A pocket lined with both greasy and charged side chains sets a binder two problems at once: it has to cover the nonpolar surface, and it has to offer partners to the polar groups it takes away from water. The target here, a bacterial nuclear transport factor 2 family protein, presents such a site, with leucines and aromatic rings alongside acidic residues and an arginine. The binder is a nanobody, numbered sequentially along its chain. All structures are computed, and every verdict on binding comes from a predicted interface score, not a measurement.

Target sequence: MACHGLVTHRQHSLPGMPGAVSNRGPGHRWLKDSAPPMQSETSPALRVVREYLAALQAGVAGDDLARFFTPDAIQVELPNALNPGGQTSDLPAILSRSLQGRQVLASQTFEILGELAAGDNVAVEARWTGVLAIPLGALSAGAQMRAHFAMFFETREGLIHRQRNYDCFEKW

Starting nanobody: QLQLVESGGGLVQAGGSMRLSCAASGSISGYFTGWHRQAPGKQRELVAAISDGGTYYDDSVKGRFTISRDNTKNTVYLQMNSLKVEDTAVYYCARLGSGPGLSLYWGQGTQVTVSS

Predicted complex (target, then binder):
Amino acid sequence: MACHGLVTHRQHSLPGMPGAVSNRGPGHRWLKDSAPPMQSETSPALRVVREYLAALQAGVAGDDLARFFTPDAIQVELPNALNPGGQTSDLPAILSRSLQGRQVLASQTFEILGELAAGDNVAVEARWTGVLAIPLGALSAGAQMRAHFAMFFETREGLIHRQRNYDCFEKW
Amino acid sequence: QLQLVESGGGLVQAGGSMRLSCAASGSISGYFTGWHRQAPGKQRELVAAISDGGTYYDDSVKGRFTISRDNTKNTVYLQMNSLKVEDTAVYYCARLGSGPGLSLYWGQGTQVTVSS
């Protein structure tokens, strides 16, 4: 069996898509390095999620983000250090918040540590780094914040329909 | 759903004083809450902020503006003294959040007009 033929097309699957294990069908094994590639092509669900995160990193905001979502999309921010009560946003609020985020962040990056996709569902683990555009407490403009994100997406016809974020901010 | 309602704006003569209030529909304890302003044709800018860790002021308002809060009333205040014509703007209360990255939740704003 030729080893080379089987993943030649995989571009971005995690090098460690890892632990999971997996085999086709599971969204279950943890994303450590041992899992075989689960797909040789990017699913529509995984594609839209990756493109959305790349757009955020590139500074896309406002109406230009609408193309990633269904019109009735819901985004849930779980309780976290910045928003102890959490919040649920519909599409107009998602777009408005992204514009307002550009006033706070000079830049941000999402280092993808793991991805799982099963049908229309995607889970992403990412290390987030944000460079502040404004002062925040003891941090000056230009300082960095860091966080660890677990993000869960449900898609419909290749668009994000529901998203839940578990944002674990490092102390700042 | 979080609501932030600003009040206290209006017309004031240069050199005068004014206090803005921001009533939140839920707890403000544990949050980073700020006052931003937007003058005509300009971007919204942070003026002052308050959190459990302290207060923050833009250089243009240090010594003239004081931010404070009352956690029992879920209200954040901005005391503005020695007002200048260049302080004329719509003032917005905002609370920092995430989702993903950072974002701000805004109130509707209150107009402050400083006449010479």

In the starting model, the nanobody's CDR3 loop meets both kinds of surface. Its P100 and L102 lie among hydrophobic side chains, while S98, S103 and Y105 form hydrogen bonds with charged ones. Each round mutates the reference, meaning the best design so far, and is judged against it.

Round 1 combines S98T and S103G in CDR3. The binder's S98 hydrogen bonds to target D167, rests against F169, and uses its backbone to bond to E77 and R97. Binder S103 also bonds to that arginine. Predicted affinity falls sharply, and the variant cannot be placed on the target reliably. Threonine's extra methyl group may crowd a closely fitted polar site, but the pair does not separate the two effects.

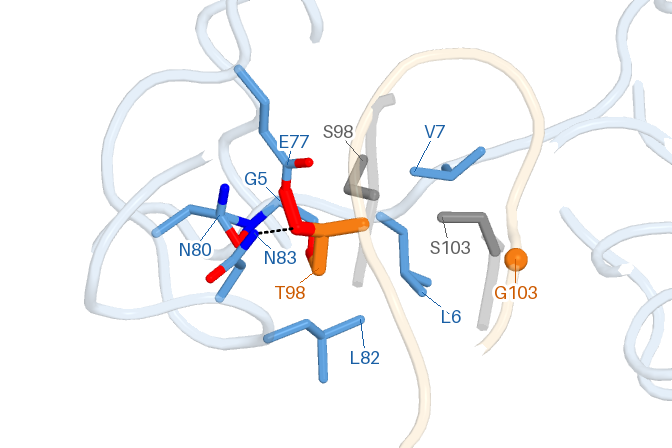
S98T and S103G near target E77, N80, L82 and N83, with old side chains in gray, new ones in orange and target residues in blue. Dashes in these pictures mark polar contacts in a single prediction; the text goes by what most predictions agree on, which may be fewer bonds.

Round 2 tries Y56L in CDR2 with G97H in CDR3. The tyrosine leans on target P135, and the glycine only grazes target E77, L82 and N83. The pair is predicted to be neutral, so the reference stays. The new histidine hydrogen bonds to target N83 and Q87, but the leucine hardly reaches P135, and binder P100 loses its packing against target F110 and F149. Polar gains may be offset by hydrophobic losses.

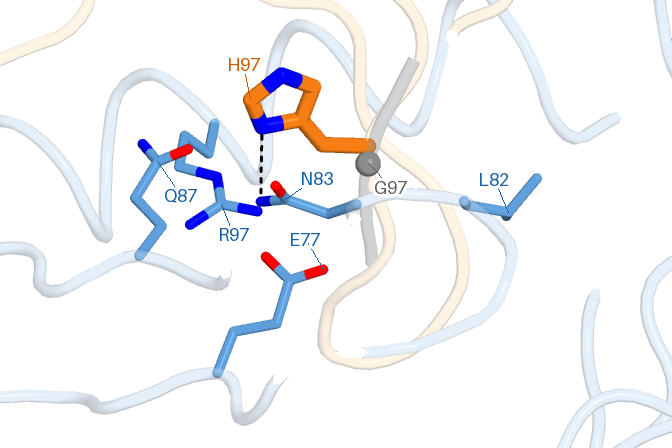
G97H with target E77, L82, N83, Q87 and R97.

Round 3 puts aromatic rings on two CDR3 glycines, with G99W and G101Y. The first glycine lies lightly against target Q75, R97 and D167, the second against Q108, W128, F149 and F169. The variant is far inferior by the score and has no dependable bound structure. Probably the pocket lacks room for one or both rings, or the loop needs glycine's flexibility to turn.

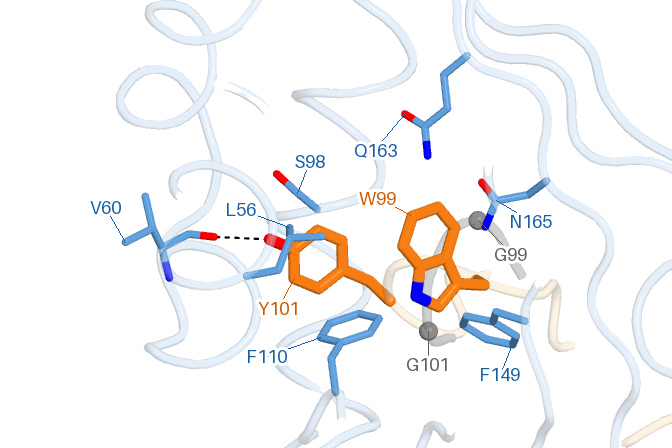
G99W and G101Y with target L56, F110, F149, Q163 and N165.

Round 4 makes the single mutation G99E, at the glycine beside target R97 and D167. Predicted affinity is much lower, and again no convincing binding mode emerges. This time position 99 alone is responsible. Glutamate could in principle pair with the arginine, but it also brings bulk and a negative charge close to the aspartate, either of which may be the trouble.

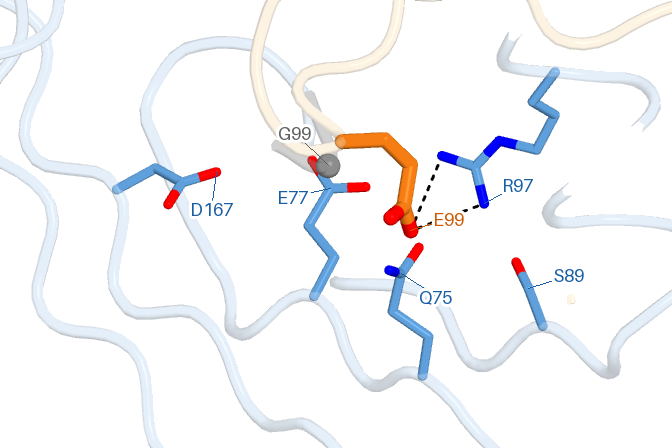
G99E with target Q75, E77, R97 and D167.

Round 5 pairs Y56L with S103H, replacing the tyrosine on target P135 and the serine bonded to target R97. The variant underperforms in silico, and its placement is uncertain. Since Y56L was part of a neutral pair earlier, suspicion falls on the histidine, which may be too large to sit beside the arginine.

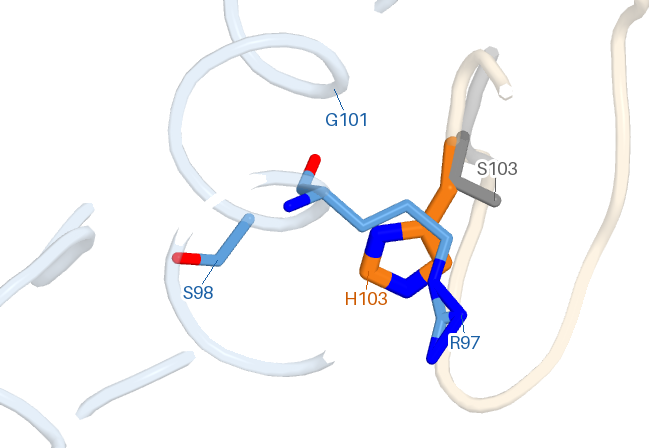
S103H with the target's R97, S98 and G101.

Round 6 brings L96Y and S98R into CDR3. The leucine contacts target V104 and L136, while the serine bonds to the target's E77, R97 and D167. The combination is predicted to be strongly deleterious, leaving no trustworthy contacts to inspect. Both side chains grow, and an arginine is unlikely to reproduce serine's short hydrogen bond geometry, though either mutation could be at fault.

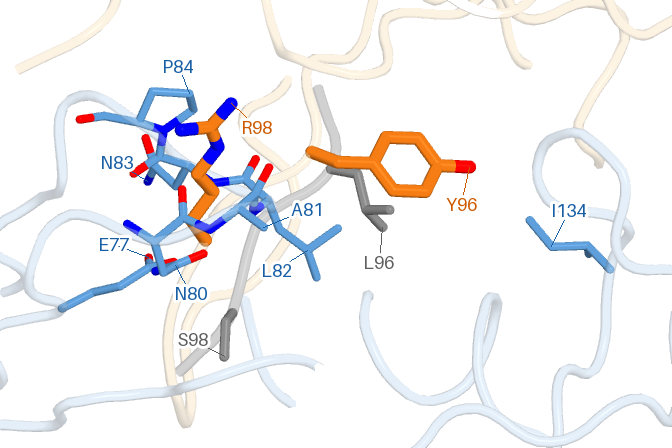
L96Y and S98R laid onto the earlier design's pose, with target E77, L82, N83 and I134.

Round 7 tests Y31L and L104D. In CDR1, Y31 lies against target N83 and P84 and hydrogen bonds to N83 and the G85 backbone. In CDR3, L104 rests on target Q100 and V104. Predicted affinity falls steeply, and the model settles on no clear pose. Putting a carboxylate against valine is a plausible cost, as is removing the tyrosine's polar ring.

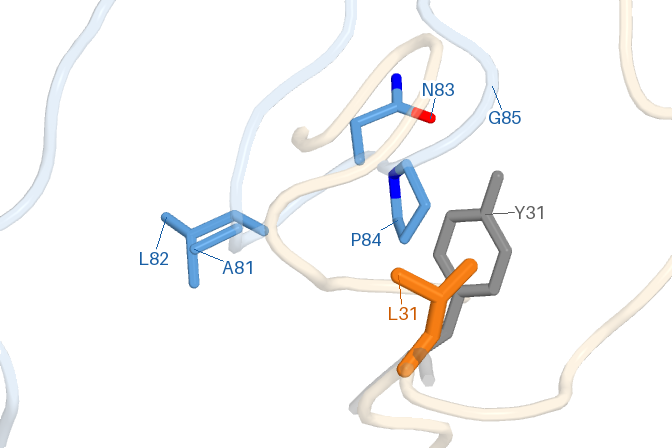
Y31L laid onto the earlier design's pose, beside target residues A81 to G85.

Round 8 changes the same positions with Y31H and L104F, again replacing the tyrosine on the target's N83 loop and the leucine on target Q100 and V104. This variant outperforms the start in silico and becomes the reference. The histidine touches target P84 and hydrogen bonds to the L82 backbone, while the phenylalanine keeps both of the leucine's partners. A compact polar ring seems to suit the loop and a hydrophobic ring the helix, although their separate contributions are unknown.

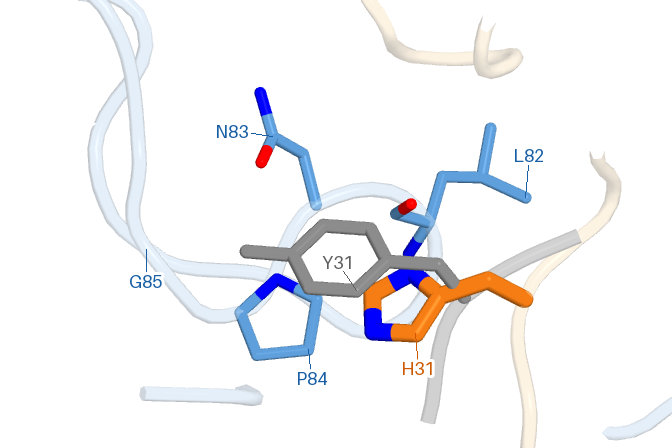
Y31H with target L82, N83, P84 and G85.

Round 9 turns to CDR2 with S51F and G54T. The serine just brushes target G137, and the glycine has no consistent partner. Predicted affinity rises, and both mutations are carried forward. Binder F51 now lies against target L136, G137 and W172, whereas T54 only skims G137. Elsewhere, binder H31 shifts its hydrogen bond to target N83, and binder F32 gains contact with target I134. The phenylalanine's new hydrophobic cover is the likeliest explanation, but it is not tested alone.

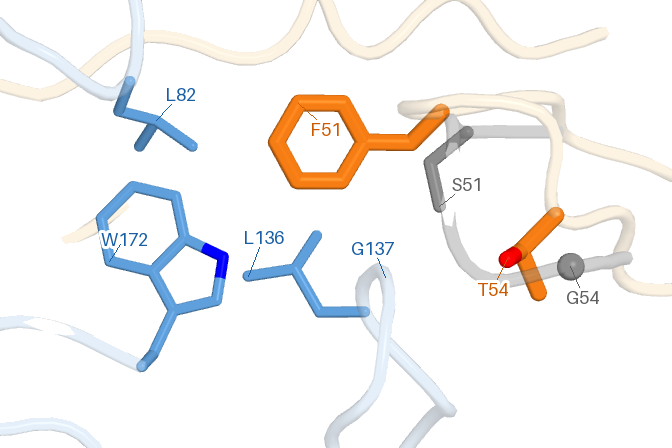
S51F and G54T with target L82, L136, G137 and W172.

Round 10, Y56F, removes the hydroxyl from a binder ring that now rests on target I134 and P135. Predicted affinity is essentially unchanged, and the reference keeps its tyrosine. Phenylalanine still meets the proline, suggesting that the hydroxyl adds little here.

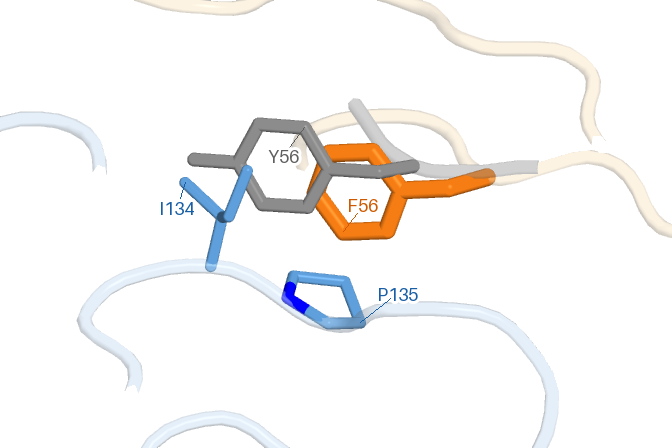
Y56F with target I134 and P135.

Round 11 combines G101F and S103D. The binder's G101 makes glancing contact with target Q108, F110, W128 and F149, and its S103 bonds to target R97. The result is far inferior by the score, with no reliable complex. Any attraction between aspartate and arginine is evidently not enough. As in round 3, a ring at position 101 may overfill the pocket, though both tests include a second mutation.

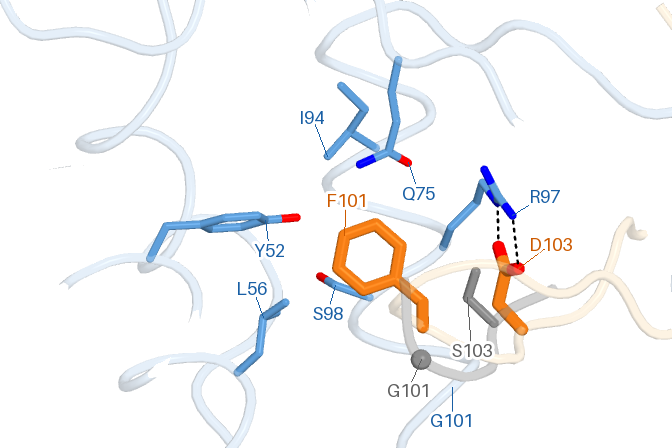
G101F and S103D with target Y52, L56, Q75 and R97.

Round 12 makes G97S, at a glycine that sits loosely among target E77, L82, N83 and R97. Predicted affinity is lower. The serine gains a hydrogen bond to target R97, but binder G99 loses its backbone bond to target D167, and binder P100 loses its packing on target F149. The loop may be seated less well. Size alone does not explain this, since the larger histidine was tolerated in the round 2 pair.

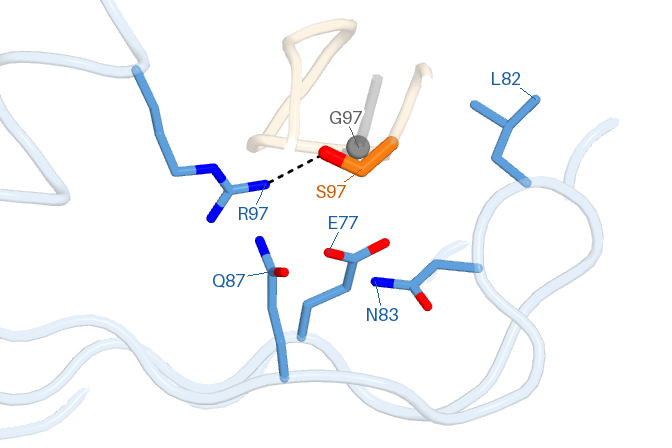
G97S with target E77, L82, N83, Q87 and R97.

Round 13 tries H31W and T54Q. The histidine contacts target N83 and P84, with a hydrogen bond to the former, and the threonine is just within reach of target G137. The pair underperforms the reference in silico. Tryptophan keeps the packing but not the hydrogen bond, and glutamine settles against G137. Binder R95 gains bonds to target N83 and Q87, while binder S98 loses its backbone bond to target R97. The larger side chains may shift the nanobody into a less favorable position.

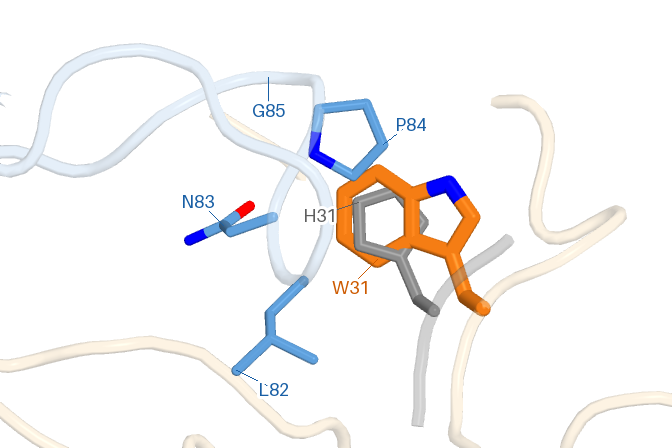
H31W with target L82, N83, P84 and G85.

Round 14 applies S103G alone, removing the serine side chain at a position that touches and hydrogen bonds to target R97. The mutation is predicted to be beneficial and joins the reference. Glycine scarcely contacts the arginine, and binder Y105 also loses its bond to it, but binder P100 gains packing against target M151. A smaller, more flexible residue may let the loop tip settle into the pocket. This also points to S98T as the problem in round 1, although the surrounding sequence has since changed.

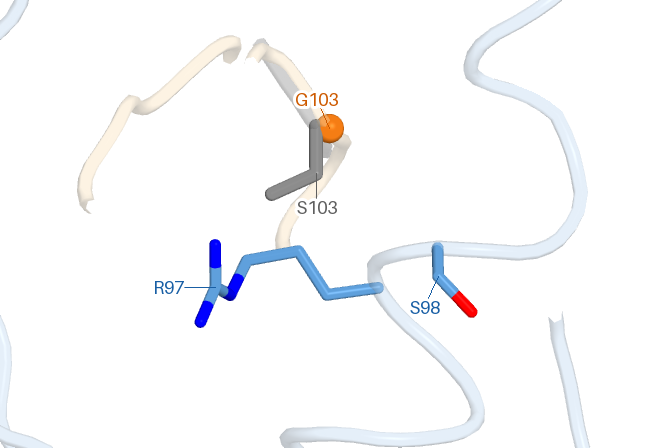
S103G with the target's R97 and S98.

Round 15 makes P100M at the tip of CDR3, where proline nestles among target L56, F110, F149, M151 and N165. Predicted affinity falls a long way. Methionine keeps most of those neighbors and exchanges target L56 for Y52, so local packing hardly explains the drop. Binder S98 loses its backbone bond to target R97, and the framework's R44 loses contact with target Q100 and Q103. Proline's rigid ring may hold a loop shape on which these other contacts depend.

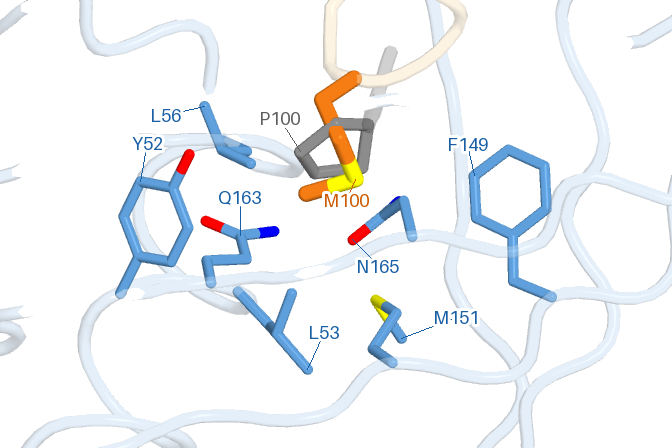
P100M with target Y52, L56, F149, M151 and N165.

The best design overall is the one from round 14. It carries Y31H, S51F, G54T, S103G and L104F, is far superior to the start by the score, and has a confidently predicted interface.

Final nanobody: QLQLVESGGGLVQAGGSMRLSCAASGSISGHFTGWHRQAPGKQRELVAAIFDGTTYYDDSVKGRFTISRDNTKNTVYLQMNSLKVEDTAVYYCARLGSGPGLGFYWGQGTQVTVSS

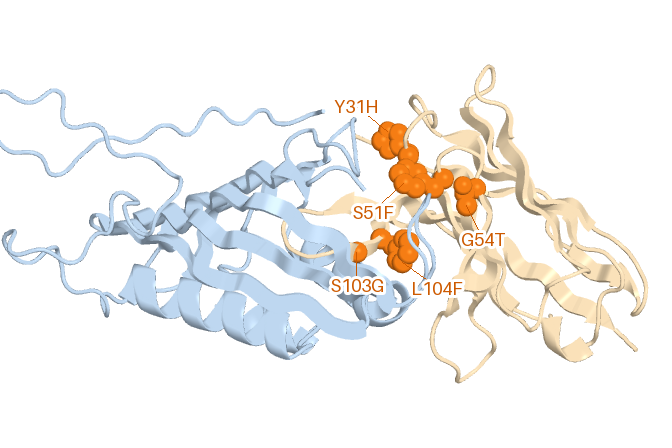
The final complex, with the target in pale blue, the binder in pale orange and side chains that differ from the start as orange spheres.

Against this target, the predictions favor a compact CDR3 that serves both halves of the pocket. Binder S98, the G99 backbone and Y105 supply hydrogen bonds to the target's charged E77, R97 and D167. Proline at 100 fits against target F110, F149 and M151, and leucine at 102 against W128 and F169. Glycine is the preferred residue among those tried at binder positions 99 and 103, and nothing tested improves on it at 97 or 101.

Around the pocket, the favored design uses rings: histidine at 31 on the target's N83 loop, phenylalanine at 51 on target L136 and W172, tyrosine or phenylalanine at 56 on target P135, and phenylalanine at 104 on target V104. The support for 31, 51 and 104 comes from paired mutations. The predictions argue most directly against glutamate at 99, methionine at 100 and serine at 97, and more tentatively against added bulk at 98, 101 or 103 and a negative charge at 104. An extra hydrogen bond appears to be a poor trade when it unseats the loop tip.